# A nanobody against a clostridial bS18 acetyltransferase

The binder covers a surface of [ribosomal protein bS18]-alanine N-acetyltransferase from Clostridia that runs from an aromatic loop and its neighboring helices, across several strands, to a tyrosine-bearing loop near the C-terminus. All structures here are computer models, and every effect on binding is predicted from them rather than measured.

Target sequence: MSLEIYPMELSDFQKIEPILYEKFDDFWTPNIFKGELENQNSYYFVAKNDDFIVGFAGISLCFDEATVTNIVIHKENRNLGIGSQLLEKLIQIAKQKNCTSITLEVNEKNIAAIQLYKKFHFETVGLRKQYYNHTDNAIIMTKILPKQ

Starting nanobody (VHH, 126 residues): EVQLVESGGGLVQAGDSLRLSCTASGRTSGIKFAAWFRQAPGKEREFVSVIYLSRGTTDYADSVRGRFSISADSAKNTVYLQMNSLKPEDTAVYYCAVTESYPVGGLGRPESYQHWGQGTQVTVSS

Modelled complex:
């Protein structure tokens, strides 16, 4: 396995677009996603195993605050550390852009994701009630990024 | 505490146009995405269109692409759906919905939206 992380390009999106729902459980519509790839304040990365796209992730910047917009892993490639590598890349770019925090939202029942985020020193700072499927809460987690 | 009110529905003939409005009130400053869904009798609620409010970027279900246009007027806290070239199969209750999050689910899924209007009926006769 030769996993590499690259800045995501429109051609990468075009390769996965036909299988986004089935293989990635992705929620973006094509034009929304294209808009994010072209936005100067958004940064997206793709994880490739050889020529196969196995995941992608992105952040949106507003002033000194970064918000994770996606971390999405191909269904057949989960639990292989791809999410960790993508998350590390998002943290690196937030630091490079002088962000002071990075925030995400996660379903309260996604224990594995929450444990991963805690390992990377994200802490729970809030909750949105009945956010997912009108039953599950969204946990808001933030990592503080000290200036160097 | 966000409240949404749709208006503009009605009975029209095939080929006609209608413009729906959805006005938001309450704590609206955090709304990031606004969408239109529709539900025909005996069917599940289906995605129609979405707008990313801070970017202006839009998208559409394939069944309405090229005929419908979503837009927003932030000064009025209002989202519009311009529906042109209406067909009988467009007959449904149209709902607007909003979310304050960056999406952690499909923007075309009703589950991604926490605030919904009561709906407005659109009926297209042949």

Numbering is sequential along each chain and follows no antibody scheme. At the start, CDR1 residue F33 rests on target W28, CDR2 lies along the target helix carrying I32 and E36, and CDR3 stretches from target Y21 to the Y131 loop.

## CDR3 and the target's aromatic residues

The S101L/P103K mutant's predicted affinity rises above that of the starting design. In CDR3, S101 hydrogen-bonds to target E105 and Y131, whereas L101 packs against both and reaches Y132 and A138. Binder P103 only grazes target W28 and T69, while the K103 backbone hydrogen-bonds to target E105 and Y132. Leucine plausibly buries more surface, and replacing proline frees a backbone NH, but their contributions cannot be separated. Both mutations carry forward.

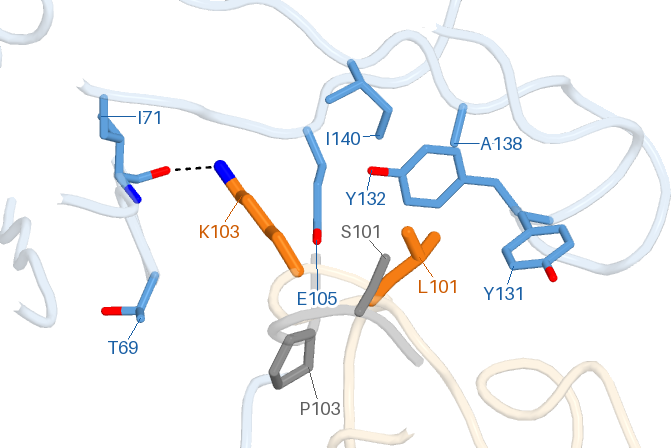
S101L/P103K near target E105, Y131, Y132 and A138, with old side chains gray, new ones orange and target residues blue. The close-ups each come from a single predicted structure, whose polar contacts are dashed; the text goes by what most predictions agree on, which may be fewer bonds.

Versus the running best, G106R is predicted to bind better. The CDR3 glycine hardly meets target D26 and F27, but arginine lies against target Y21 and hydrogen-bonds to its backbone. Binder L107 also gains a backbone bond with target W28, so the benefit may come from added contact or a better-settled loop. R106 is kept.

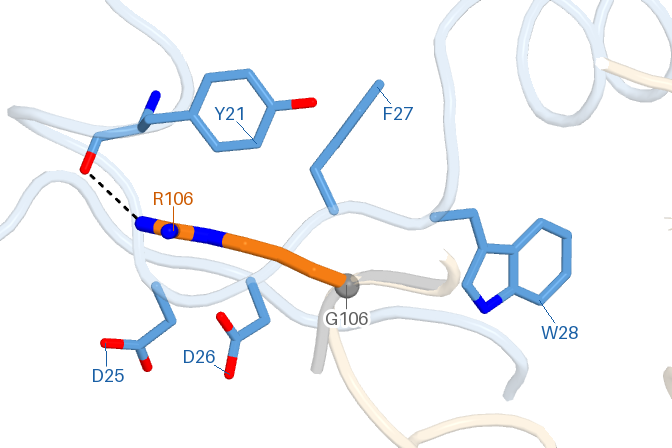
G106R beside target Y21, D26, F27 and W28.

## The W28 patch and the middle of CDR3

With F33V/Y52L, the modelled association deteriorates sharply. Both binder aromatics lean on target W28, and Y52 in CDR2 also covers target I32 and E36. The mutant cannot be placed reliably on the target. Smaller aliphatic side chains may leave this patch underfilled, though neither mutation is tested alone.

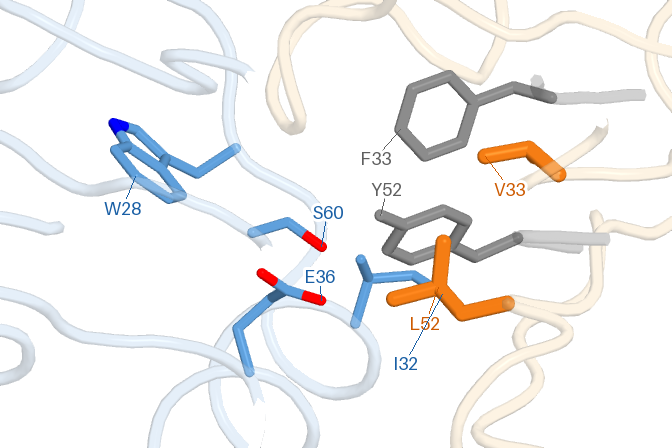
F33V/Y52L with target W28, I32 and E36.

With R106S installed, the nanobody is expected to be a roughly equivalent binder, and R106 stays. Serine gives up the contacts with target Y21 and makes a backbone-to-backbone bond with target F27, while binder K103 picks up target L104. Arginine's length and charge therefore seem dispensable.

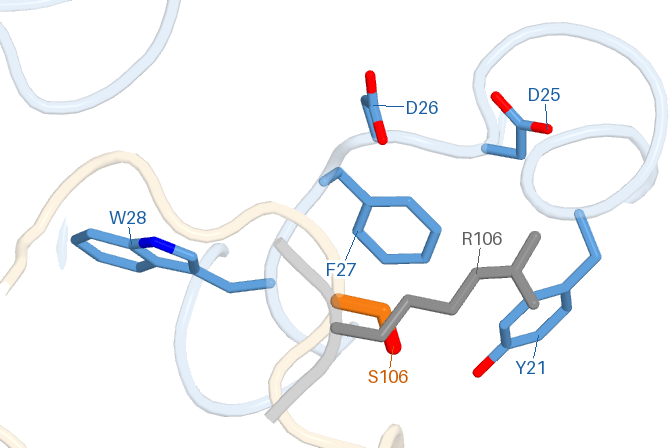
R106S beside target Y21, D26 and F27.

The Y102R mutant's computed affinity sinks far below the running best. This CDR3 position keeps its backbone bonds to target W28 and E105 and its contact with T67, but no longer packs against W28 or T69. Binder L107 also loses its backbone bond with target W28. A flexible, charged side chain appears to be a poor substitute for a ring here.

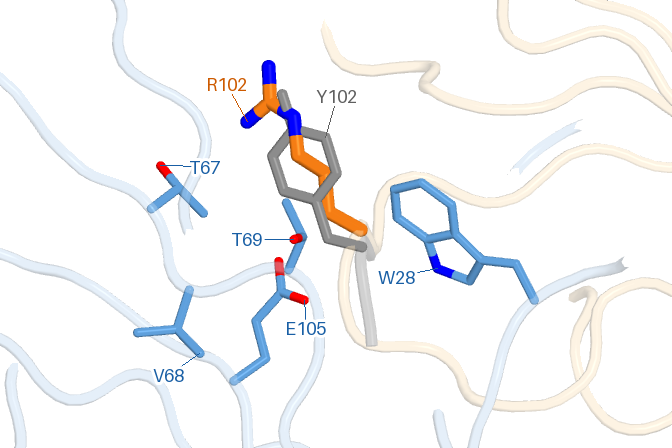
Y102R among target W28, T67, T69 and E105.

Versus the running best, L101Y/Y102L binds much worse in the model. L102 retains the tyrosine's packing partners but loses the backbone bond to target E105, as does binder K103. Y101 hydrogen-bonds to target R128 and leaves E105, Y132 and A138, and binder E100 loses target Y131. The larger residue at 101 may displace the loop, although Y102L could share the blame.

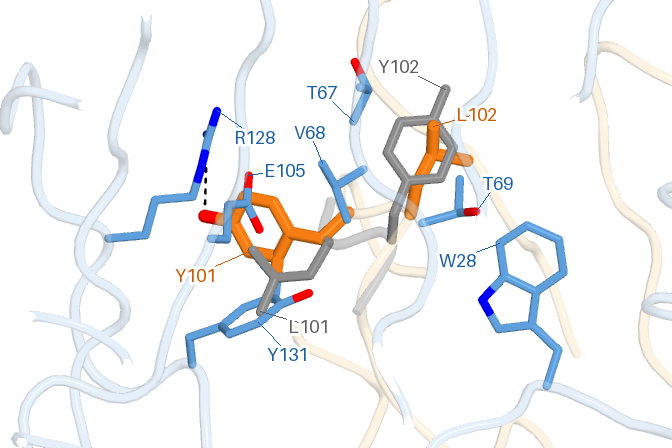
L101Y/Y102L with target W28, T69, E105, R128 and Y131.

## CDR2 along the I32 helix, and its neighboring loops

With T58M, the predicted association holds about level, and the mutation is not kept. Threonine and methionine alike only brush target N31 and I32, which suggests that this CDR2 side chain contributes little directly. Elsewhere, binder R106 comes near the similarly charged target K75.

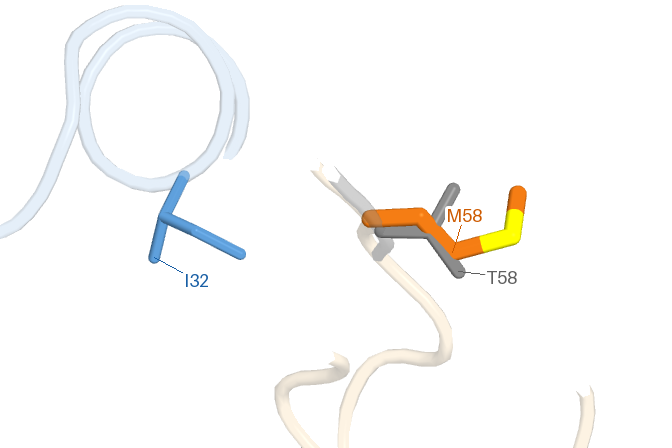
T58M next to target I32.

With F33Q/D59E installed, the nanobody is predicted to be a far inferior binder. In the running best, F33 contacts target W28, and D59 in CDR2 hydrogen-bonds to target T29 and the N31 backbone at the start of the helix. The mutant has no dependable binding geometry. Losing the ring and lengthening the acid are both possible causes.

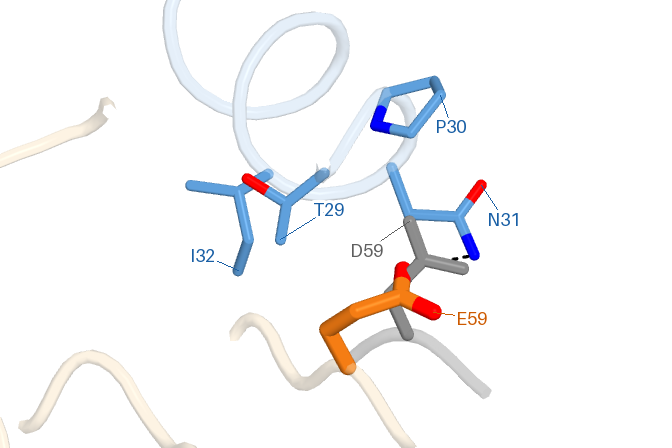
D59E, from F33Q/D59E, near target T29, N31 and I32.

The D59T/Y113F mutant's predicted affinity falls far below the running best, and its placement is again uncertain. Y113 in CDR3 has only a glancing contact with target H134. Suspicion thus falls more on D59T, since a carboxylate suits the exposed NH groups at a helix's start, but the pair does not isolate it.

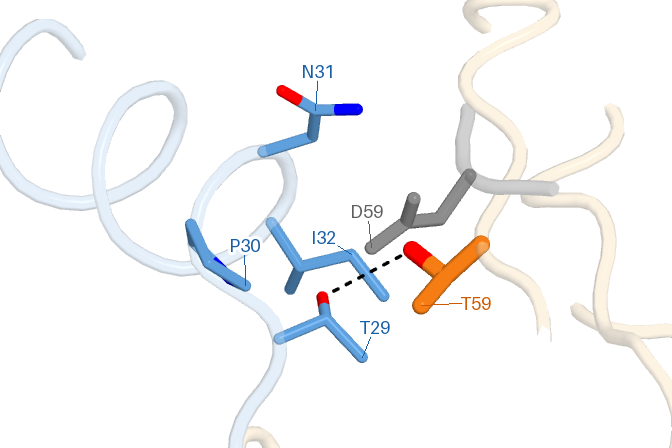
D59T, from D59T/Y113F, near target T29, N31 and I32.

Versus the running best, Y52L/K103P is computed to bind much worse, with no trustworthy model of the complex. Leucine removes the ring that covers target W28, I32 and E36. Proline removes the NH from a stretch of binder backbone that bonds to target E105 and Y132. Either loss could account for the result.

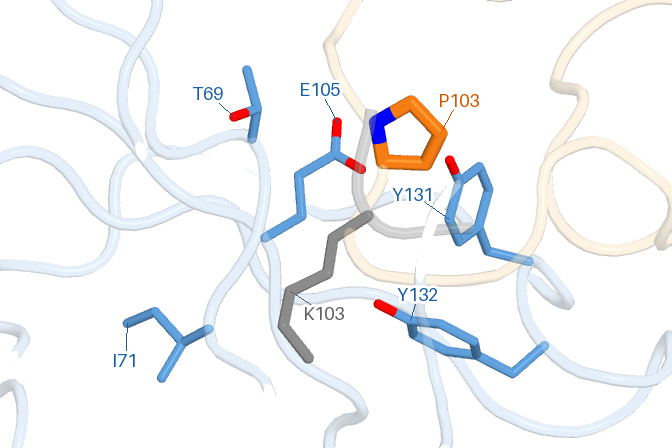
K103P, from Y52L/K103P, with target T69, E105 and Y132.

With Y52K/L101V, the modelled association weakens greatly. K52 forms a salt bridge with target E36 but abandons W28 and I32, and the shorter V101 no longer reaches target Y132 or A138. The binder shifts: its R55 loses the links to target E36 and S60, and its E100 trades a hydrogen bond to target Y131 for a salt bridge with R128. The new charge pairs apparently do not repay these losses.

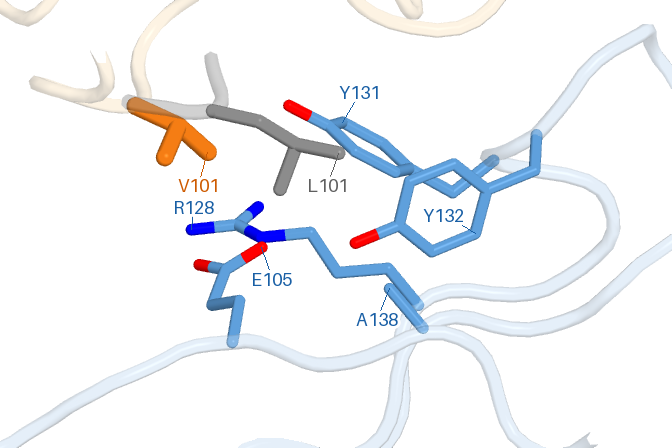
L101V, from Y52K/L101V, with target E105, Y131, Y132 and A138.

With Y52F/R55G installed, the nanobody is expected to be a much poorer binder. F52 still touches target I32 and E36 but misses W28. Glycine at CDR2 position 55 gives up the salt bridge to target E36, the hydrogen bond to S60 and most contact with N39. Binder D59, Y102 and K103 lose contacts too, so the damage seems to spread beyond the mutated sites.

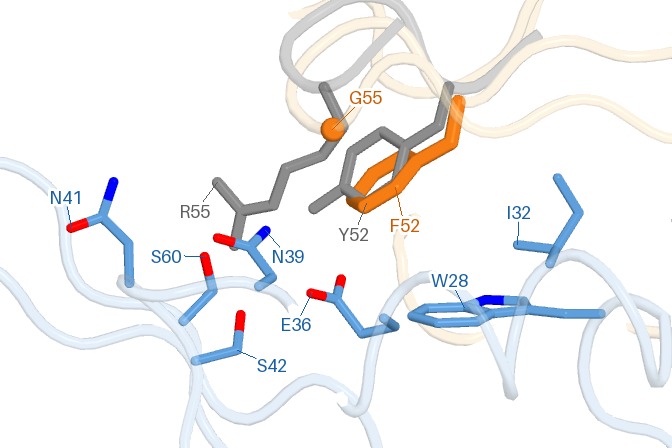
Y52F/R55G with target W28, I32, E36, N39 and S60.

The R55T/R106G mutant's computed affinity drops far below the running best. T55 only skims target E36 and N39, losing the salt bridge and the bond to S60. G106 exchanges target Y21 for a backbone bond with F27. This reverses an earlier favorable mutation, so the drop cannot be assigned to R55T alone.

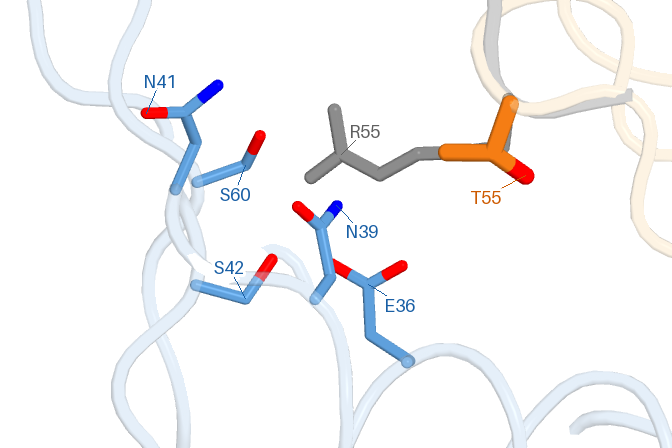
R55T, from R55T/R106G, near target E36, N39 and S60.

## Around target T29

Versus the running best, T58L/G108D is predicted to bind better. L58 remains at the fringe of target N31 and I32, while D108 in CDR3 packs against target T29, which glycine scarcely reaches. Binder K103 gains a hydrogen bond to target N70, and binder G105 a backbone bond with target W28. Binder D59 moves its packing from target T29 to I32 and loses its bond to the N31 backbone, and binder Y102 stops packing against target W28. The contacts point toward G108D without isolating it. Both mutations carry forward.

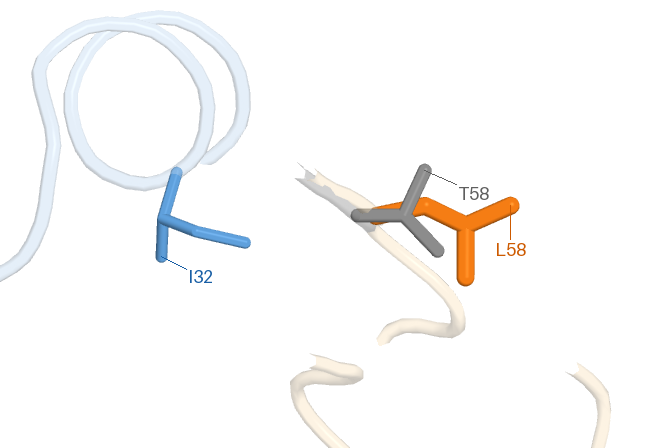
T58L, from T58L/G108D, next to target I32.

With D59V/R106E, the predicted association deteriorates severely, and no reliable arrangement emerges. Valine's side chain cannot replace the hydrogen bonds from D59 to target T29 and N31. Binder R106 now lies against target Y21 and D26, so a glutamate there may also be repelled by the aspartate.

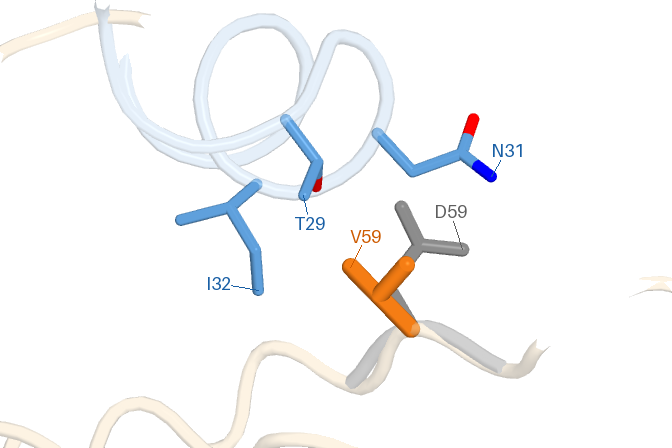
D59V, from D59V/R106E, laid onto the earlier design's pose beside target T29, N31 and I32.

With R55I/D59E installed, the nanobody is modelled as an approximately equal binder, and the running best stands. I55 loses the links to target E36 and S60 but packs against G35 and N39. E59 keeps the hydrogen bonds to target T29 and N31 and adds one to the N31 backbone. Both mutations may be tolerated, or one may offset the other. The result hints that F33Q is the more harmful half of F33Q/D59E, although the background differs.

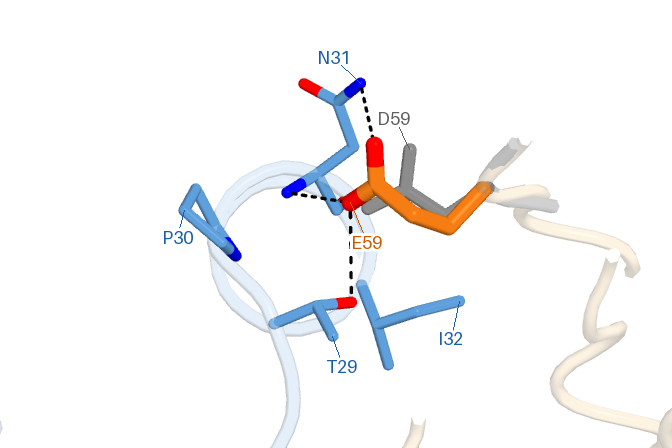
D59E, from R55I/D59E, near target T29, N31 and I32.

## What this surface favors

The overall best design carries T58L/S101L/P103K/G106R/G108D. It is predicted to bind far better than the start, and its interface is modelled with confidence.

Final sequence: EVQLVESGGGLVQAGDSLRLSCTASGRTSGIKFAAWFRQAPGKEREFVSVIYLSRGTLDYADSVRGRFSISADSAKNTVYLQMNSLKPEDTAVYYCAVTELYKVGRLDRPESYQHWGQGTQVTVSS

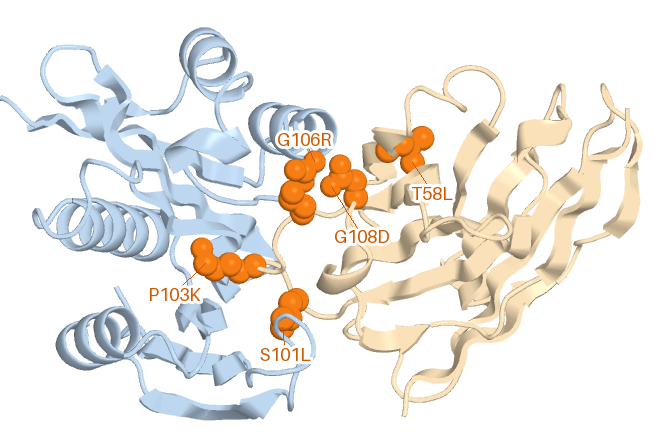
The whole final complex, with the target pale blue, the binder pale orange and side chains that differ from the start as orange spheres.

The predictions favor aromatic residues at binder positions 33 and 52, covering the target's W28 and I32 patch, and at 102, over target T67 and T69. Only 102 is tested by a single mutation. In CDR3, they also favor leucine at 101 against target Y131, Y132 and A138, together with lysine at 103, whose backbone bonds to target E105 and Y132. Arginine or serine suits 106, and aspartate at 108, beside target T29, is favored in combination with L58.

In CDR2, the predictions favor an acid at 59 that hydrogen-bonds to target T29 and N31. Position 55 seems to need a substantial contact, either arginine paired with target E36 or, alongside binder E59, isoleucine against target G35 and N39.

The clearest mutation to avoid is Y102R. On the evidence of paired mutations, the predictions also discourage replacing binder F33 or Y52, glycine or threonine at 55, threonine or valine at 59, tyrosine or valine at 101, leucine at 102, proline at 103 and glutamate at 106.